Researcher: The surface the binder covers is a pair of helices and their neighbouring loops on a TusA family sulfurtransferase from an unclassified Thiobacillus. The binder is a nanobody, numbered sequentially along its chain.

Target: MEKKIIDARNSFCPGPLMELIAGMKAAAVGDELEVLSTEKGSASDIPEWINKVGHEVIETREEGGVWHIFVRKLK

Starting nanobody: QVQLQESGGGLVQAGGSLRLSCAASGNISDDYATGWYRQAPGKEREFVASISFFSHTAYADSVKGRFTISRDNAKNTVYLQMNSLKPEDTAVYYCAVFLFDLENAYANGKYWGQGTQVTVSS

Co-folded model of the target and the binder:
């Protein structure tokens, strides 16, 4: 299991989700990924996609205008 | 093989309104995200508004409260309603469409329109 950070703070919708999708394709099963985004929409889009494809949303939080979305690759 | 046609640009006085349309045709999947970007002469292209694969909207701070993005999936058309226009909004406005297979996590393409000129006179 590895923990990876995807810094998407320079991206606008749909950029943060697209960066996560690319990171998930490169990740191994069991890996955890953290997405950083300045867009509130990422806090909705990313969990929705993760649940749809059958991965895990660990946590979503907002700190100082930055959304932190933590996910785990399950398959 | 997606074609985008912007329309609705033109000359308008400050305080006025315009509605831009971006009609997508060709091999369109059911899952797409789209956005509007603009470029003024001598400046870099900047983000204006977007609507996500799940219909979540986002706006640049400079247009919040004045512009509204919406989508008509039956017509494969995205709209940008621009109210309270300012001379600073003068630019070529581009739509972009992002296609991918959400189930297989695969990007199918990124497409840009040719642009439509918006000119806001003082």
């Amino acid at each position: 299991m590895e923990k990876k950070i995807i810094d998407a703070r320079n991206s606008f919708c749909p950029g943060p989700l697209m960066e996560l999708i690319a990171g998930m394709k490169a990740a191994a099963v069991g890996d955890e990924l953290e997405v950083l985004s300045t867009e509130k929409g990422s806090a909705s889009d990313i969990p929705e996609w993760i649940n749809k494809v059958g991965h895990e949303v660990i946590e979503t939080r907002e700190e100082g205008g930055v959304w932190h979305i933590f996910v785990r690759k399950l398959k | 093989q997606v074609q985008l046609q912007e329309s609705g640009g033109g000359l308008v006085q400050a305080g006025g309104s315009l509605r831009l349309s971006c009609a997508a045709s060709g091999n369109i999947s059911d899952d797409y995200a789209t956005g509007w970007y603009r470029q003024a002469p001598g400046k870099e292209r900047e983000f204006v508004a977007s609507i996500s694969f799940f219909s979540h909207t986002a706006y640049a701070d400079s247009v919040k409260g004045r512009f509204t993005i919406s989508r008509d999936n039956a017509k494969n058309t995205v709209y940008l309603q621009m109210n309270s226009l300012k001379p600073e909004d003068t630019a070529v406005y581009y739509c972009a469409v992002f296609l991918f297979d959400l189930e297989n996590a695969y990007a199918n393409g990124k497409y840009w329109g040719q642009g439509t000129q918006v000119t806001v006179s003082s």

Modeller: All structures and binding outcomes here are computational estimates, and none has been measured. Each mutant is compared with the template, meaning the best design so far. The starting template has no reliable placement on the target.

Researcher: What does A58L do in the nanobody's CDR2?

Modeller: Predicted binding is essentially unchanged. Leucine adds hydrophobic bulk, but the nanobody still finds no settled position.

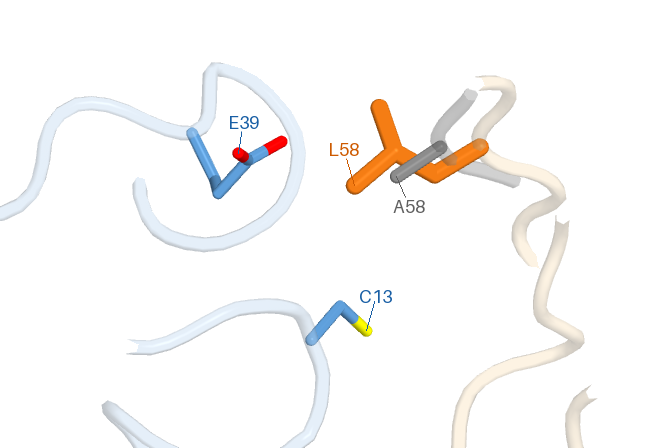
A58L near target Cys13 and Glu39, with the old side chain gray, the new one orange and target residues blue. Only one of the repeated predictions is pictured each time, with dashes for its possible hydrogen bonds; the text goes by what most predictions agree on, which may be fewer bonds.

Researcher: How about E103F with Y106D, in CDR3?

Modeller: The modelled interaction stays about the same. The loop loses an acid and gains a ring at one position and does the reverse at the other, with no dependable contacts emerging.

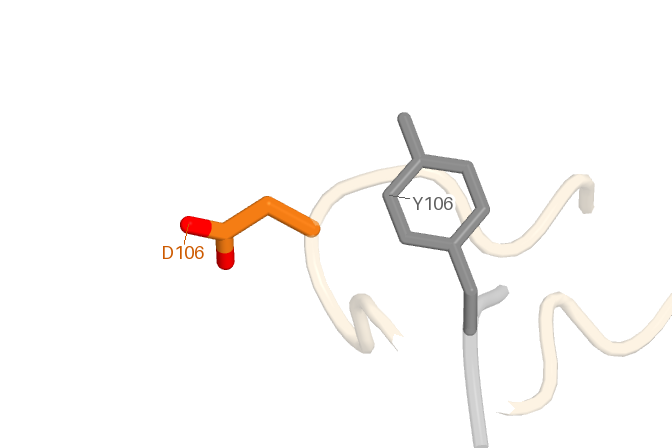
Y106D, with the old binder laid onto the new pose and no target residue close enough to draw.

Researcher: And L102F, in the same loop?

Modeller: It makes little difference to predicted binding. The placement is as uncertain with an aromatic ring as with leucine.

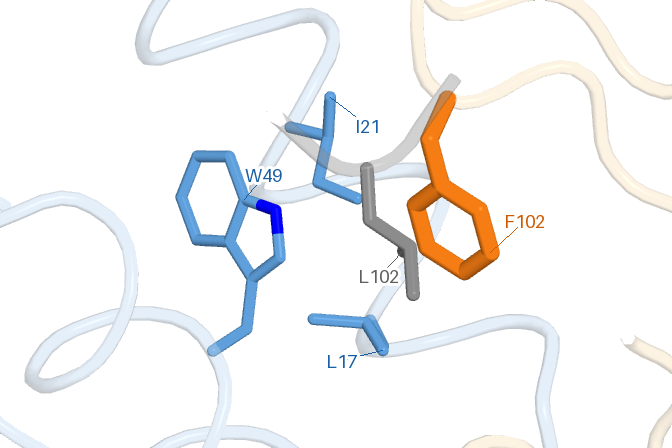
L102F with target Leu17, Ile21 and Trp49.

Researcher: What happens with A58R?

Modeller: Predicted binding is again about level. Arginine brings length and positive charge, but no partner can be assigned to it with confidence.

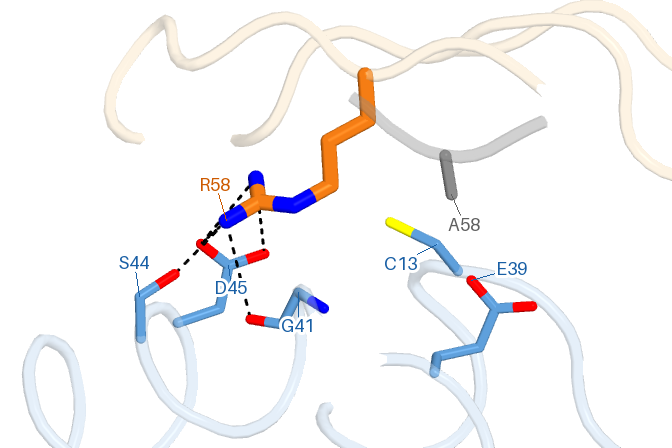
A58R with target Cys13, Glu39, Gly41, Ser44 and Asp45.

Researcher: What about A33K, in CDR1?

Modeller: This swap is predicted to impair binding. A long, charged side chain replaces a methyl group, but neither design docks convincingly, so contacts cannot explain the drop.

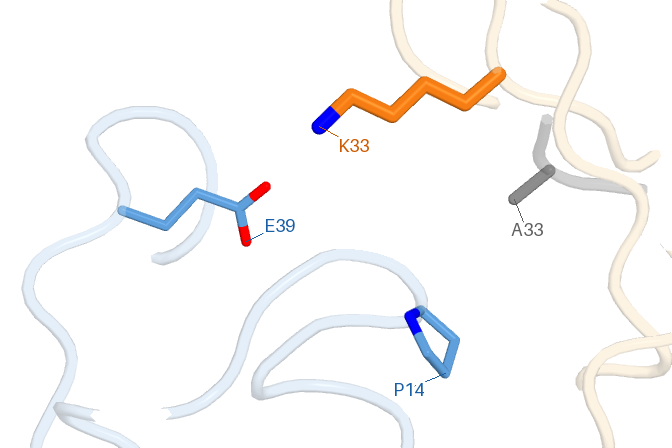
A33K with target Pro14 and Glu39.

Researcher: Suppose S52R in CDR2 comes with F100Y in CDR3?

Modeller: The modelled interaction gets weaker. One swap adds bulk and charge, the other a hydroxyl. With the pose unresolved, neither can be singled out, and the starting design remains the template.

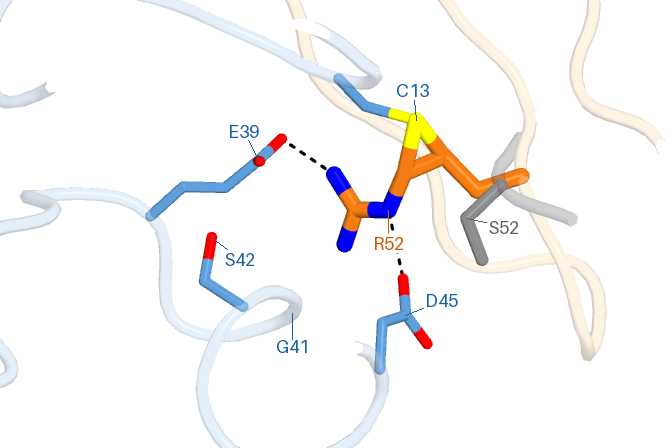
S52R with target Cys13, Glu39, Gly41, Ser42 and Asp45.

Researcher: What about A58S together with F98W in CDR3?

Modeller: Predicted binding is improved, and a credible pose appears. The nanobody's Ser58 hydrogen-bonds to target Glu39, while its Trp98 rests against target Pro14. A small hydroxyl suits a carboxylate, and a broad indole suits proline's ring, so either swap or both could be responsible. This mutant becomes the template.

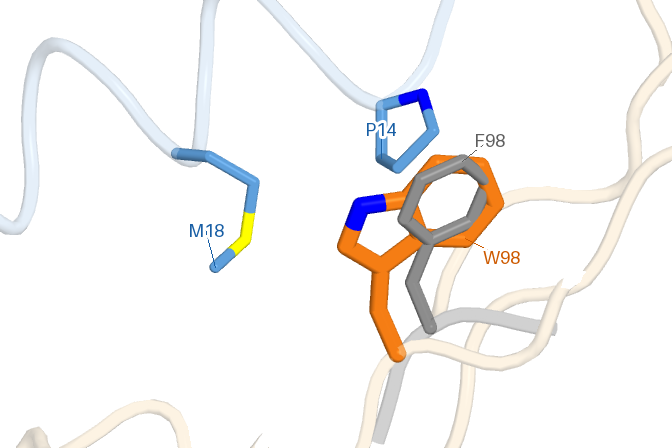
F98W with target Pro14 and Met18.

Researcher: How do S50I and S52V fare in CDR2?

Modeller: Together they are predicted to impair binding, and the pose becomes unreliable again. In the template, Ser50 lies against target Cys13 and hydrogen-bonds to its backbone, while Ser52 bonds to target Asp45. Isoleucine and valine side chains cannot make those bonds, which probably explains the loss.

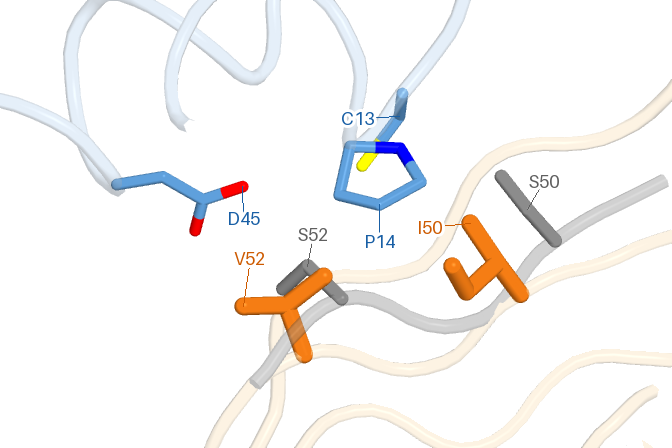
S50I and S52V with target Cys13, Pro14 and Asp45.

Researcher: And F100L by itself?

Modeller: The modelled interaction gets stronger. Leucine keeps phenylalanine's contact with target Ile21. Elsewhere, the nanobody's Tyr106 gains target Met24 and Trp49, and its Phe54 reaches target Lys52, a contact its Leu102 gives up. The smaller side chain may let the loops settle more closely on the helices. Leu100 joins the template.

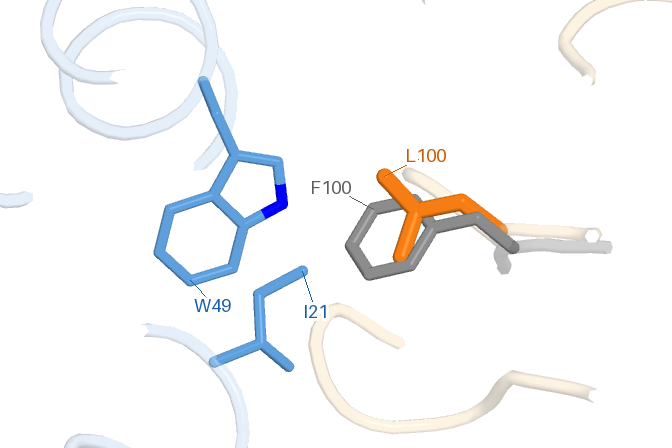
F100L with target Ile21 and Trp49.

Researcher: What does F54I do in CDR2?

Modeller: Predicted binding is reduced. The phenylalanine spans target Asp45, Glu48, Trp49 and Lys52, whereas isoleucine keeps the two acids and picks up Ser44 but misses Trp49 and Lys52. The nanobody's Phe53 also shifts towards this helix, leaving target Pro14 and Met18. A flat ring seems to cover the stretch better than a short, branched chain.

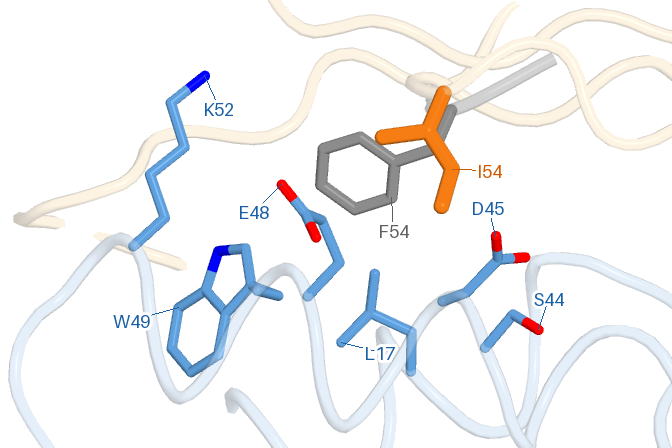
F54I with target Leu17, Ser44, Asp45, Glu48, Trp49 and Lys52.

Researcher: What about A33W with L100V?

Modeller: The pair weakens the modelled interaction. Trp33 adds target Cys13 to alanine's Pro14 contact, and Val100 touches target Met18 as well as Ile21. Despite further CDR3 contacts with target Trp49 and Lys52, the nanobody's Ser50 stops packing against Cys13 and its Tyr106 leaves target Met24 and Lys25. The tryptophan may displace its neighbours, though valine could share the blame.

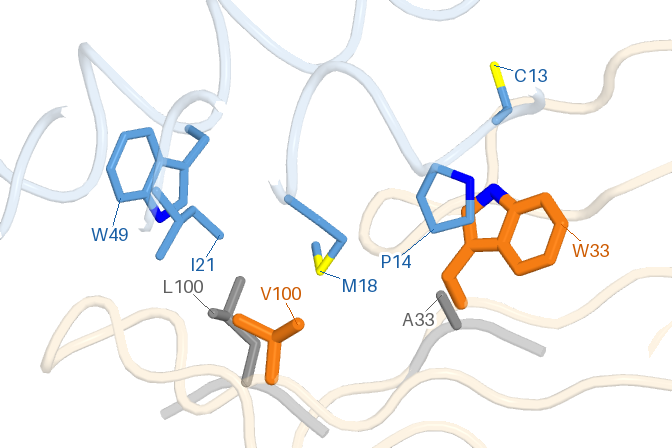
L100V and A33W with target Cys13, Pro14, Met18, Ile21 and Trp49.

Researcher: And F54M combined with L102G?

Modeller: Predicted binding is reduced. Met54 keeps target Asp45 and Glu48 but loses Trp49 and Lys52. Leu102 only grazed those last two, and glycine just brushes target Val53. The nanobody's Leu100 also loses target Ile21. New polar contacts, including a salt bridge from its Asp31 to target Lys52, apparently fail to repay the lost packing.

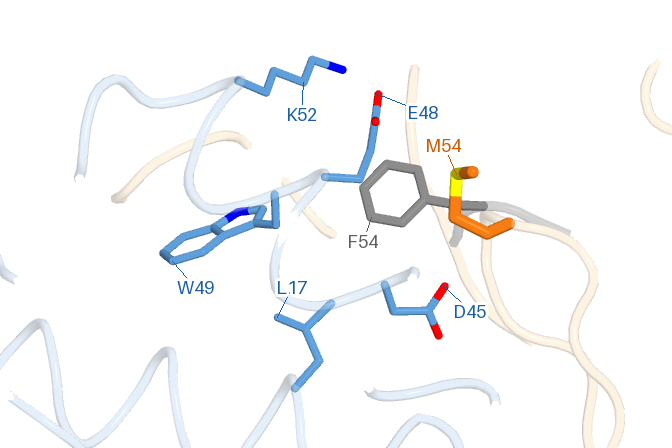
F54M with target Leu17, Asp45, Glu48, Trp49 and Lys52.

Researcher: What happens with S52D?

Modeller: The modelled interaction gets far weaker. Serine's hydrogen bond to target Asp45 gives way to two negative charges side by side. Repulsion is the likely cause, and nearby Ser50, Phe54 and His56 in CDR2 each lose packing too.

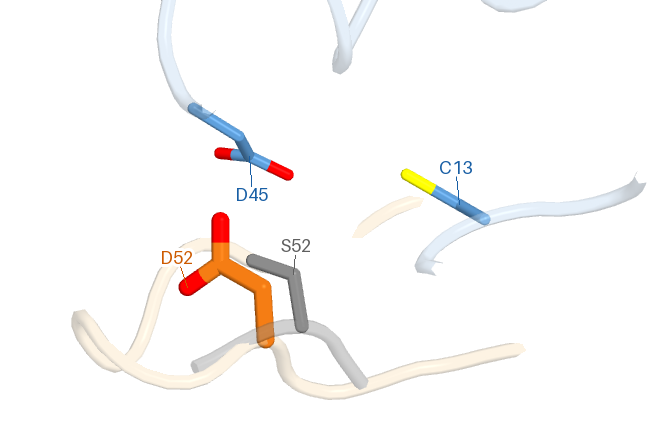
S52D with target Cys13 and Asp45.

Researcher: How about A105P, in CDR3?

Modeller: Predicted binding is effectively unchanged. Proline sits against target Val53 as alanine does. The nanobody's Leu100 gains target Met18 while its Tyr106 loses target Trp49, seemingly an even trade. The template keeps alanine.

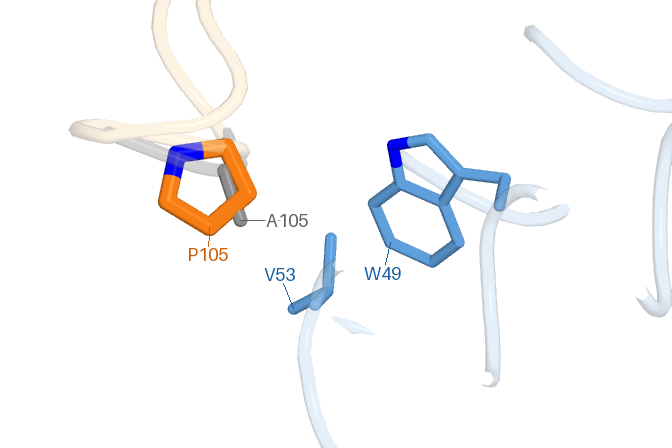
A105P with target Trp49 and Val53.

Researcher: And H56N, in CDR2?

Modeller: This is predicted to improve binding. Histidine simply leans on target Ser44. Asparagine fits against target Gly41 and hydrogen-bonds to its backbone, as well as to Ser44 and Asp45. Its compact amide can both donate and accept bonds, which plausibly suits this polar end of the helix. Asn56 is carried forward.

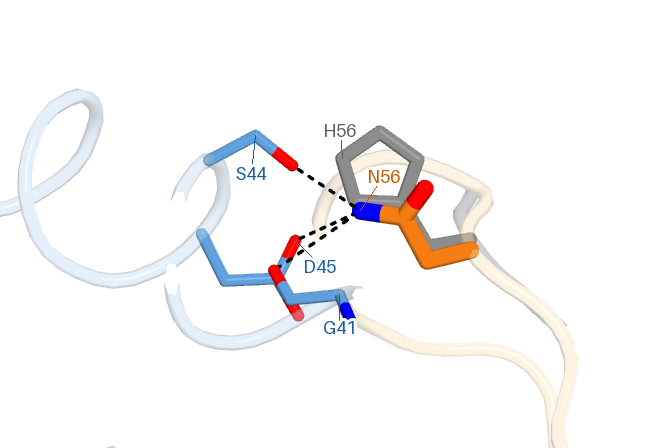
H56N with target Gly41, Ser44 and Asp45.

Researcher: What about S52H with N108R in CDR3?

Modeller: Predicted binding is sharply reduced, and no trustworthy pose remains. The template's Ser52 bonds to target Asp45 and its Asn108 touches target Met18. Both replacements are larger and may not fit, but their effects cannot be separated.

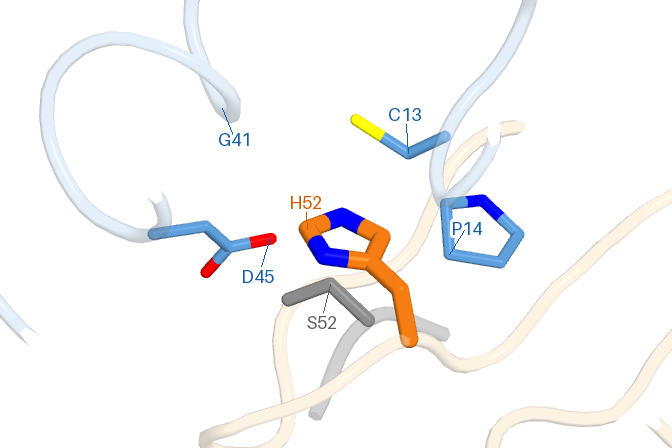
S52H with target Cys13, Pro14, Gly41 and Asp45.

Researcher: How does D31F in CDR1 fare alongside L102P?

Modeller: The modelled interaction gets stronger. Asp31 has no consistent partner, whereas Phe31 meets target Trp49. Pro102 packs against target Trp49 and Lys52, which leucine only skimmed, although the nanobody's Phe54 lets go of Lys52. Fuller nonpolar cover for the tryptophan is a reasonable explanation, and proline may also stiffen CDR3. Both swaps enter the template, with the credit undivided.

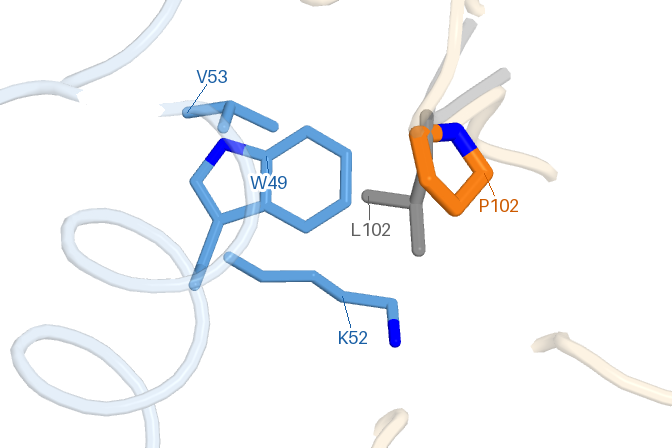
L102P with target Trp49, Lys52 and Val53.

Researcher: What does F31I do there?

Modeller: It is predicted to impair binding. Isoleucine loses target Trp49 and finds no lasting substitute. The nanobody's Tyr32 moves onto target Pro14 and Leu17, while its Phe53 loses both, along with Met18. This suggests that position 31 needs the ring's reach or shape, beyond being hydrophobic.

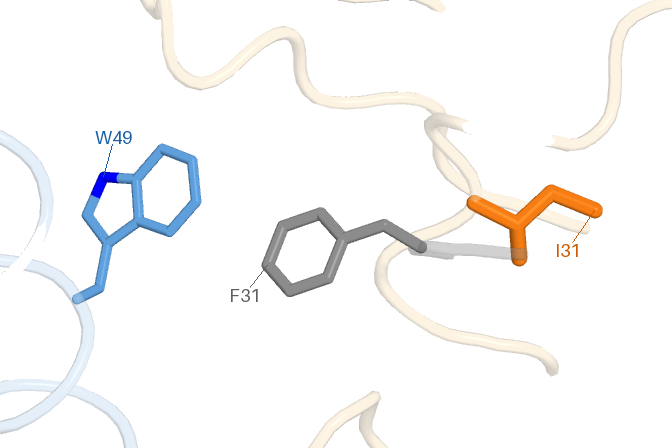
F31I with target Trp49.

Researcher: And D30N with A33F, both in CDR1?

Modeller: The modelled interaction becomes much weaker. Position 30 makes no stable contact as either residue. Phe33 extends from alanine's partner, target Pro14, to Cys13, Leu17 and Asp45, while the nanobody's Phe53 loses target Pro14, Leu17 and Met18. The new ring probably crowds Phe53 out. That fits the declines with lysine and tryptophan at 33, although only lysine appears as a lone swap.

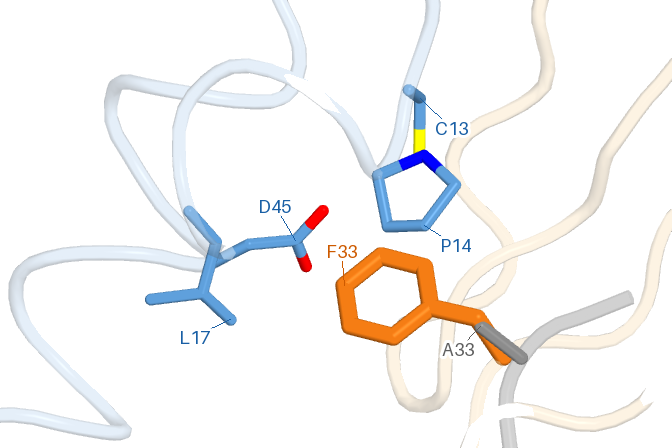
A33F with target Cys13, Pro14, Leu17 and Asp45.

Researcher: Which design comes out best overall?

Modeller: The template carrying D31F, H56N, A58S, F98W, F100L and L102P. Its predicted binding is greatly improved over the start, and its modelled interface is moderately confident.

Best nanobody: QVQLQESGGGLVQAGGSLRLSCAASGNISDFYATGWYRQAPGKEREFVASISFFSNTSYADSVKGRFTISRDNAKNTVYLQMNSLKPEDTAVYYCAVWLLDPENAYANGKYWGQGTQVTVSS

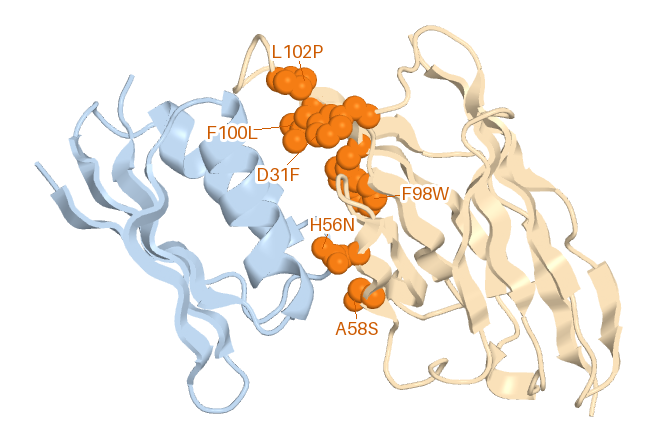
The whole final complex, with the target pale blue, the binder pale orange and side chains that differ from the start as orange spheres.

Researcher: So what does this target want from a binder?

Modeller: The predictions favor well-fitted nonpolar side chains over the target's Pro14, Leu17, Met18 and Ile21. The nanobody supplies the rings of Phe53 and Trp98, a medium-sized Leu100 and a small Ala33. Around target Trp49, they favor aromatic Phe31 and Phe54, joined by Pro102. At the edges, the nanobody's Phe47 covers target Phe12 and its Tyr106 covers Met24 and Lys25, while position 105 accepts alanine or proline against target Val53.

On the polar patch, the predictions favor short, neutral hydrogen-bonding side chains: Ser50 for the target's Cys13 backbone, Ser52 for Asp45, Asn56 for Gly41, Ser44 and Asp45, and Ser58 for Glu39. They argue against an acid facing Asp45, against aliphatic replacements for the rings at nanobody positions 31 and 54, and, less conclusively, against bulk at 33 and 52, where extra size seems to cost the neighbours their fit.